Researcher: The target is a DksA/TraR C4-type zinc finger protein from a Gammaproteobacteria bacterium: MEKLSNQQLAAIRKRLLQLEKNLSQQMEINRDAASIVALDQTSVGRVSRMGAIQQQSIALSTRRKTCLRLKRVQDALRALADNGYGFCEQCNELIAFERLLARPEANLCISCQNHADTKT

The starting binder is a nanobody, numbered sequentially rather than by an antibody scheme: QVQLQESGGGLVQAGGSLRLSCAASGSISDAYRVGWYRQAPGKQREFVAISRGGTTNYAGSVKGRFTISRDNAKNTVYLQMNSLEPEDTAVYYCNVIVNYKSYWGQGTQVTVSA

Co-folded model of the target and the binder:
Amino acid sequence: MEKLSNQQLAAIRKRLLQLEKNLSQQMEINRDAASIVALDQTSVGRVSRMGAIQQQSIALSTRRKTCLRLKRVQDALRALADNGYGFCEQCNELIAFERLLARPEANLCISCQNHADTKT
Amino acid sequence: QVQLQESGGGLVQAGGSLRLSCAASGSISDAYRVGWYRQAPGKQREFVAISRGGTTNYAGSVKGRFTISRDNAKNTVYLQMNSLEPEDTAVYYCNVIVNYKSYWGQGTQVTVSA
């Protein structure tokens, strides 16, 4: 199993930086949508209030998922900066480059990710 | 190149405590990640605890019972294991990631009797 080349690491870093930018923008949009829904509840009727509560719940769930992914992206960028990127946290094997290229924020190899998904 | 030597394993009764030590031959102050893994007979090696950037993470089965720490001046990583259960029986391996390289110790046996 070969270590990642400098060219491979550069490609991954570029993708991580773009992901960080996109997810940070999503966090700002999601925050605004959650606030707007909460403010409207006082000016509308009972049926509109139920819909607004459901919409706020969906926005909060989406925000949580985006926040978790952003944290993984930031962790991956720190790993690159600290010369430790690419190791599975569960089994400590090097994650295949093809997986990292597709999902550069991955902290688990495909085998360990599959085990974690089936245990949830 | 870093060499790791685990010690502190042994036989202990359920409910007991052990402290594992992992001495490194080189500086670990620049290590991206230090960690402990374990392998029970007939099973795959599994994550126990890691520390990176001041953040620790633990396997669910050991949370609240095990604590990872390190002493950079002594180049040593520790695992404090409390409230041991027979299911904790395994060979425990120290791991350090520095400069895109992963280093493993030879392991130390921990046996927890009922």

How does it sit?

Modeller: Every structure and outcome here is computed, not measured. The nanobody covers a helix end and the loop that follows. Its CDR1 residue Y32 rests on target A79, D82 and G84. In CDR2, I50 touches target E89 and R52 forms a salt bridge with it. Framework residues Y37, F47 and W104 line target E89 to N92, while binder R33, N95 and S102 hydrogen-bond to N92. In CDR3, I97 lies against target F87, and Y100 sits near target L9 and N83.

Researcher: The first round changes V to N at position 98. Is that predicted to improve on the starting design?

Modeller: No, they are roughly equal. Valine and asparagine both only graze target N83, so polarity seems to matter little at this CDR3 position. V98 stays.

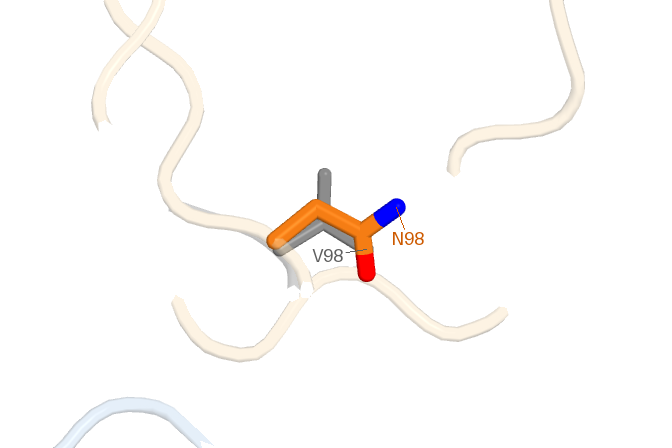
V to N at position 98, with the old side chain gray and the new one orange; target residues, blue in these close-ups, are too distant to appear here. The close-ups each come from a single predicted structure, whose polar contacts are dashed; the text goes by what most predictions agree on, which may be fewer bonds.

Researcher: After N to L at position 99, does the binder attach better?

Modeller: It is predicted to attach about as before. Leucine rests against target N83, which asparagine only brushes, but the closer fit brings no evident benefit. N99 stays.

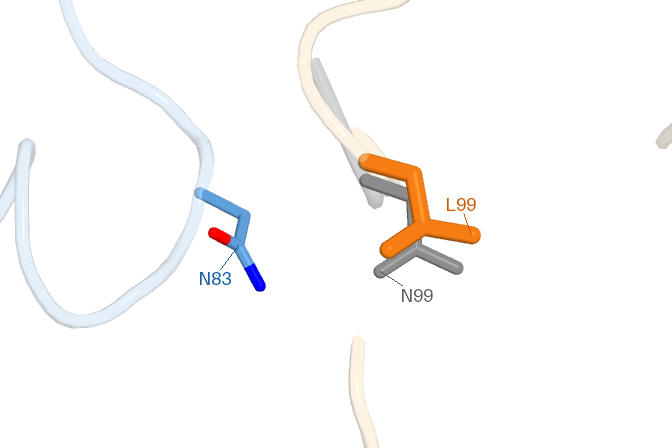
N to L at position 99, beside target N83.

Researcher: What affinity change is expected from Y to F at position 100?

Modeller: A predicted increase, making this the incumbent, our best so far. Removing the hydroxyl loses a hydrogen bond to the target's L80 backbone, and the ring leaves G84 and Y85. It keeps L9, N83 and the backbone hydrogen bond with N83, and now reaches K3. Binder I97 also gains target G84, and binder K101 gains K3. A wholly nonpolar ring may settle better beside the target's leucine.

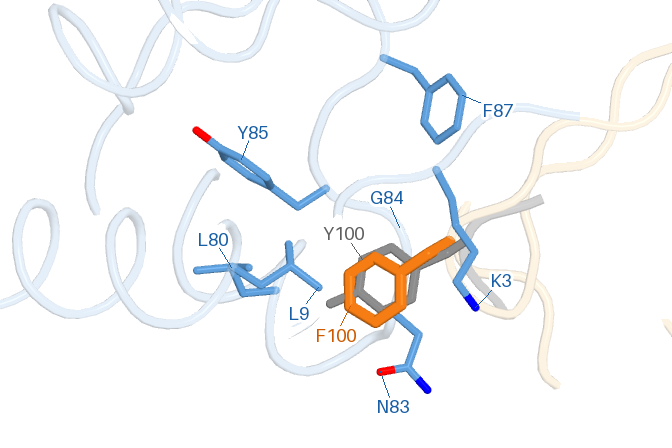
Y to F at position 100, with target K3, L9, L80, N83, G84, Y85 and F87.

Researcher: Is I to F at position 50 an improvement?

Modeller: Yes, a predicted improvement, and it carries forward. In the incumbent, this CDR2 isoleucine scarcely reaches target E89, whereas the longer phenylalanine lies against it. That contact may contribute, though it need not be the cause.

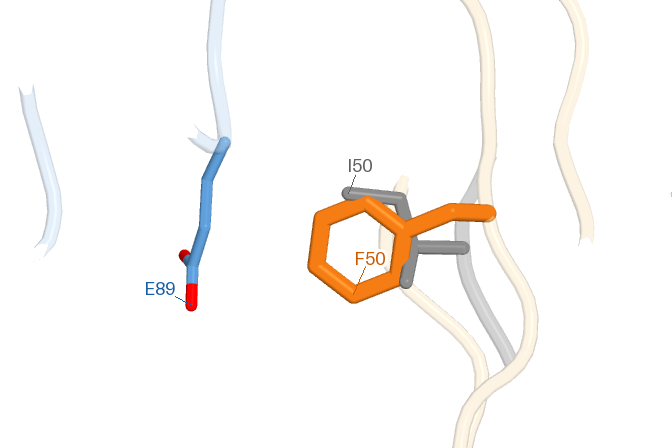
I to F at position 50, beside target E89.

Researcher: Does the binder attach better with I to F at position 97?

Modeller: No, far less well in the prediction, with no reliable bound arrangement. Isoleucine fits against target G84 and F87, and a rigid ring is probably too bulky there. I97 stays.

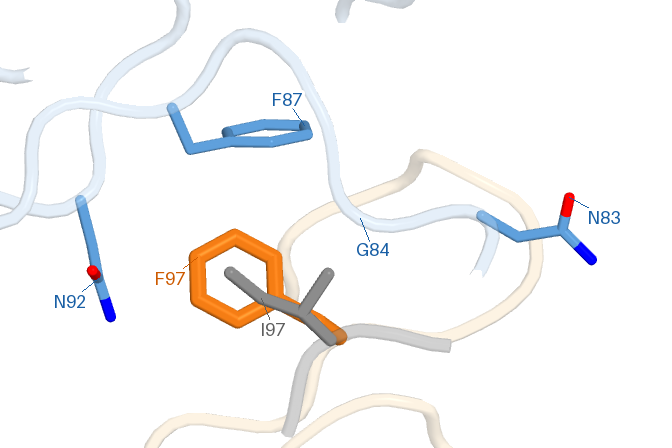
I to F at position 97, with target N83, G84, F87 and N92.

Researcher: What is expected from Y to M at position 32 together with R to I at position 33?

Modeller: A large drop in predicted affinity, and the binder cannot be placed with confidence. The pair removes the ring lying on target A79, D82 and G84, plus an arginine that touches E89 and hydrogen-bonds to N92 and the C88 backbone. Isoleucine's side chain cannot make those bonds, but the two edits' effects cannot be separated. Neither is kept.

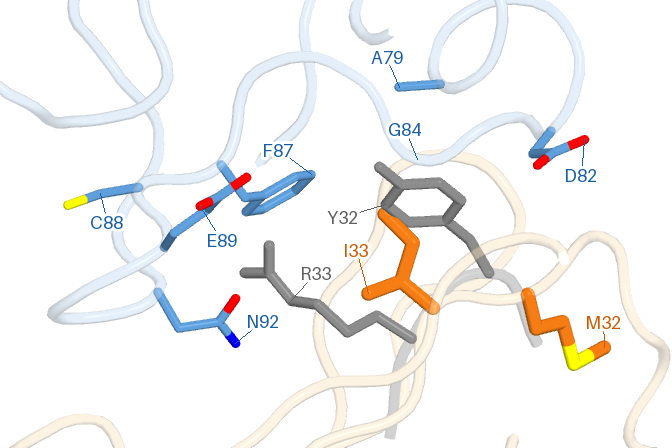
Y to M at position 32 and R to I at position 33, with target A79, D82, G84, F87, C88, E89 and N92.

Researcher: Does I to F at position 97 with F to Y at position 100 beat the incumbent?

Modeller: No, it is predicted to be a long step backward, again without a dependable placement. The contacts of I97 with target G84 and F87, and of F100 with K3, L9, L80 and N83, are no longer assured. F97 alone does similar damage, and restoring tyrosine does not rescue it. Both edits are dropped.

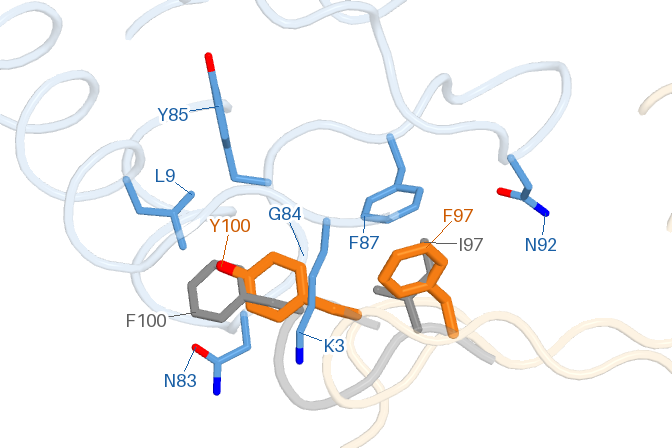
I to F at position 97 and F to Y at position 100, with target K3, L9, N83, G84, Y85, F87 and N92.

Researcher: With N to T at position 95 and S to A at position 102, does it attach better?

Modeller: Yes, it is predicted to, and both CDR3 edits join the incumbent. Threonine preserves the hydrogen bond to target N92, while alanine gives up serine's bond to N92 but stays against F87. Binder Y37 gains packing on target Q90, and binder K101 loses K3. Smaller side chains may let the target loop sit closer, but neither edit can be credited alone.

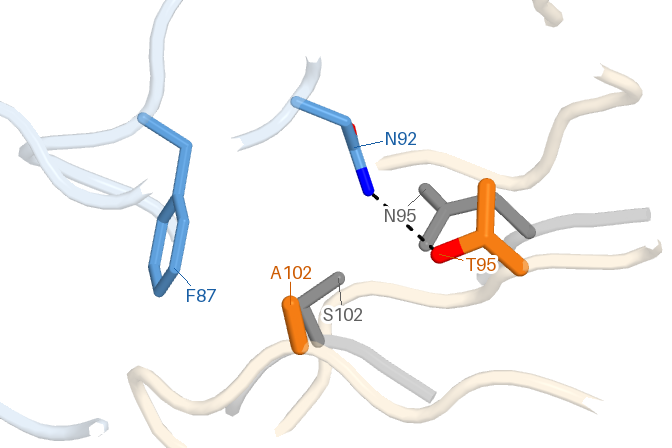
N to T at position 95 and S to A at position 102, with target F87 and N92.

Researcher: What affinity change comes with T to Y at position 95?

Modeller: A large predicted decrease. Tyrosine presses on target N92 without the hydrogen bond that threonine and asparagine make, and binder Y37 loses its packing on Q90. The ring probably crowds the loop. T95 stays.

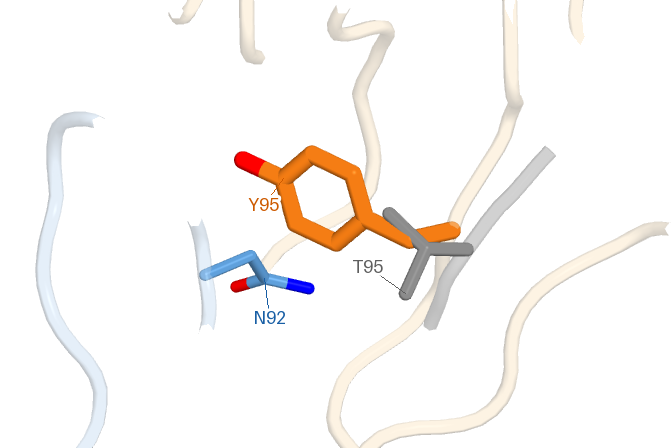
T to Y at position 95, beside target N92.

Researcher: Is Y to N at position 32 an improvement?

Modeller: No, a predicted step backward. Asparagine still touches target D82 and G84 but loses A79, and a new hydrogen bond from binder R33 to the target's F87 backbone does not compensate. The broad ring likely covers the helix end better, so Y32 stays.

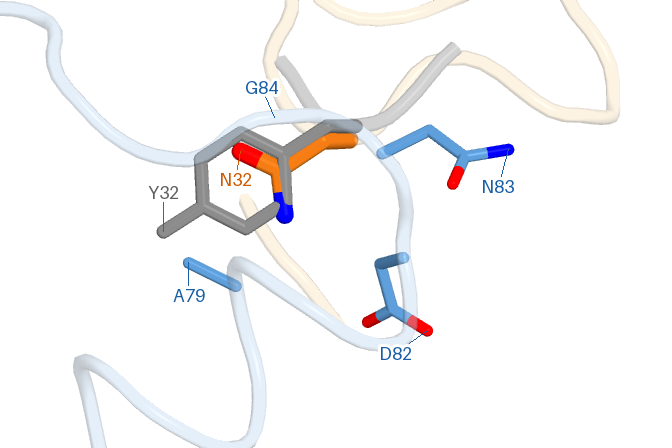
Y to N at position 32, with target A79, D82, N83 and G84.

Researcher: Does it attach better after A to W at position 102?

Modeller: No, the predicted attachment is far poorer, and no trustworthy complex emerges. Alanine's methyl group tucks against target F87, where tryptophan presumably has no room. A102 stays.

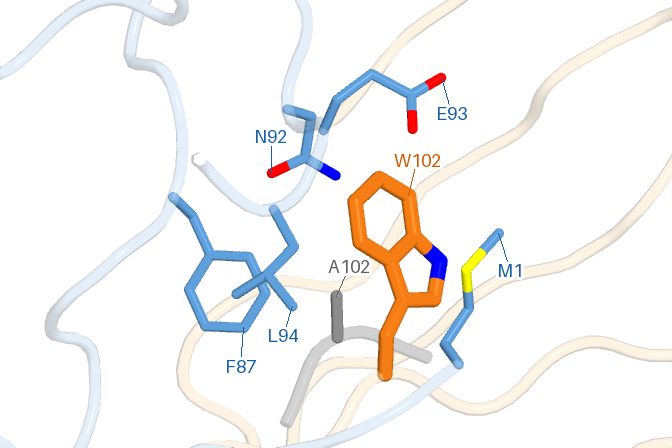
A to W at position 102, with target M1, F87, N92, E93 and L94.

Researcher: What is the expected affinity change for K to Y at position 101?

Modeller: None to speak of. This CDR3 lysine only skims target F87, while tyrosine reaches M1 and E2. Chain ends are often mobile, which may be why those contacts add little. K101 stays.

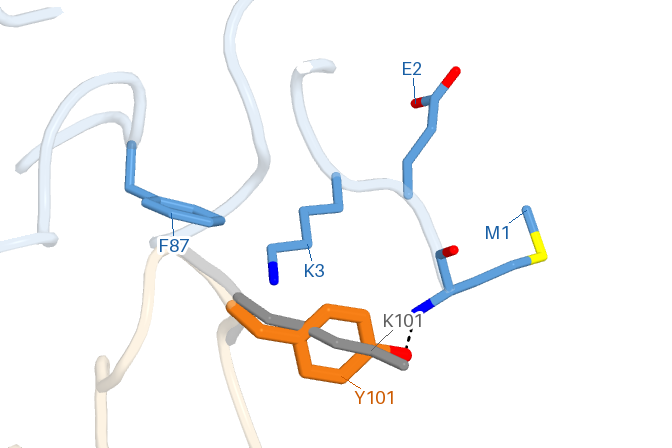
K to Y at position 101, with target M1, E2, K3 and F87.

Researcher: Does A to L at position 102 improve on the incumbent?

Modeller: No, it is predicted to be worse. Leucine touches target N92 as well as F87, and binder Y37 gains a hydrogen bond to N92, but the incumbent's bond from the N99 backbone to target K3 disappears. Bulk here may displace CDR3, consistent with tryptophan's larger penalty. Alanine remains.

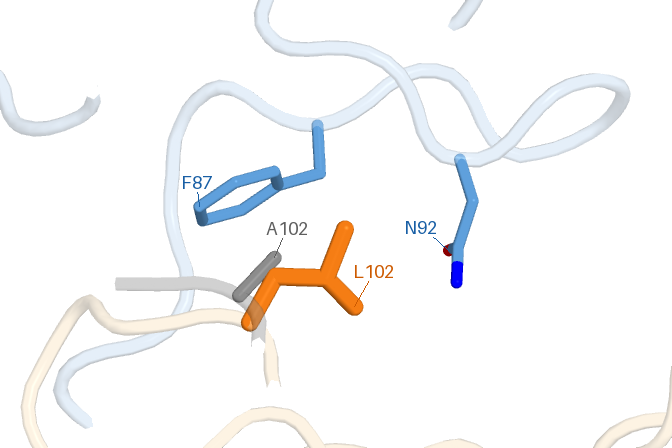
A to L at position 102, with target F87 and N92.

Researcher: Does it attach better with R to I at position 52 and K to R at position 101?

Modeller: About as before, by prediction. Isoleucine gives up the salt bridge to target E89 and finds no lasting contact. R101 lies against target K3, bringing like charges together, and the N99 backbone loses its bond to K3. Opposing effects could be hidden in the pair. Neither is kept.

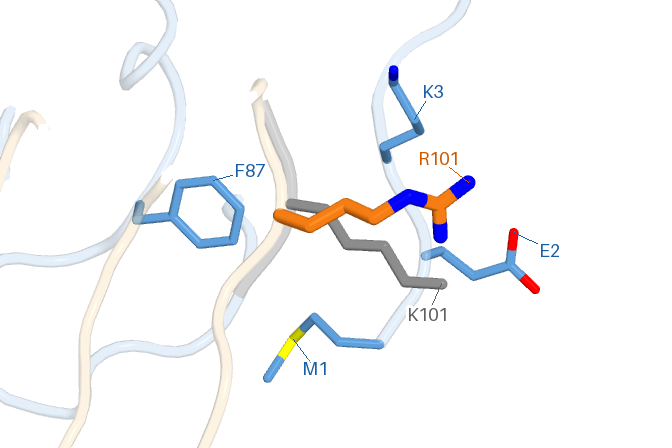
K to R at position 101, with target M1, E2, K3 and F87.

Researcher: What is expected from F to M at position 50?

Modeller: Essentially no change in predicted affinity, although methionine loses steady contact with target E89. So that contact alone does not explain phenylalanine's advantage over isoleucine. F50 stays.

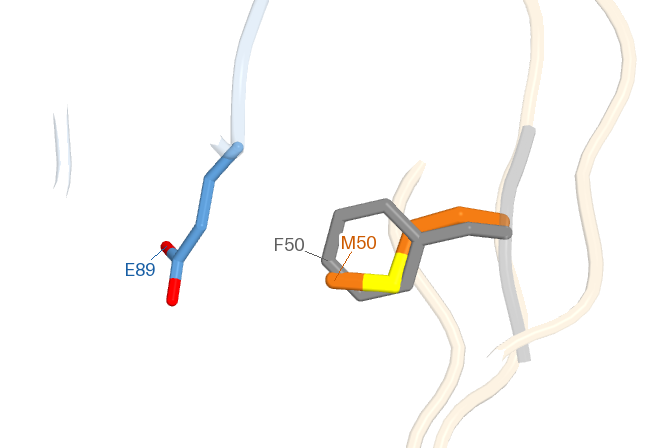
F to M at position 50, beside target E89.

Researcher: Is R to L at position 52 an improvement?

Modeller: No, the prediction is roughly level. Leucine loses the salt bridge to target E89 and holds no other contact. The bridge appears dispensable, perhaps because water competes for those charges. R52 stays.

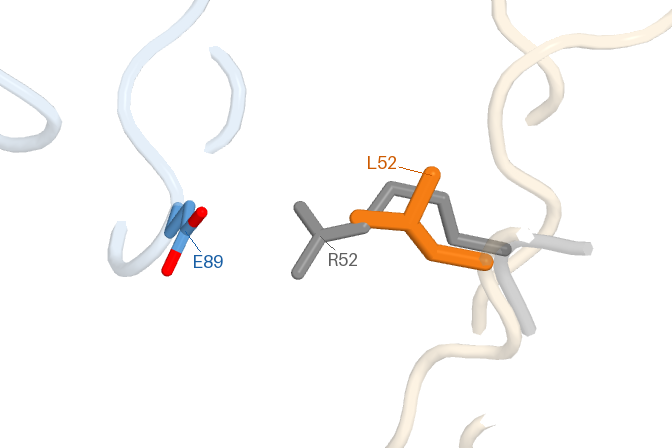
R to L at position 52, beside target E89.

Researcher: Which design is best overall?

Modeller: The incumbent carrying F50, T95, F100 and A102. It is predicted to bind far better than the start, with a confidently modelled interface: QVQLQESGGGLVQAGGSLRLSCAASGSISDAYRVGWYRQAPGKQREFVAFSRGGTTNYAGSVKGRFTISRDNAKNTVYLQMNSLEPEDTAVYYCTVIVNFKAYWGQGTQVTVSA

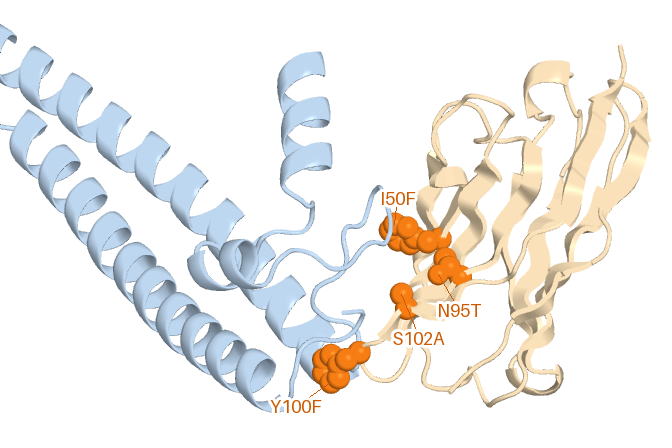
The final complex, with the target pale blue, the binder pale orange and side chains that differ from the start as orange spheres.

Researcher: What does this target want from a binder?

Modeller: The predictions favor aromatic cover around the helix end: tyrosine at binder position 32 over target A79, D82 and G84, and phenylalanine at 100 against K3, L9, L80 and N83. Near target F87 and N92 they favor compact side chains: a small hydrogen-bonding residue at 95, isoleucine at 97 and alanine at 102. Binder R33, Y37, F47 and W104 also hold the target loop, though none is tested alone.

At position 50, phenylalanine is favored over isoleucine, with methionine about as good. Positions 52, 98, 99 and 101 tolerate the substitutions tried. The predictions disfavor bulk at 95, 97 and 102, asparagine at 32, and replacing Y32 and R33 together with methionine and isoleucine.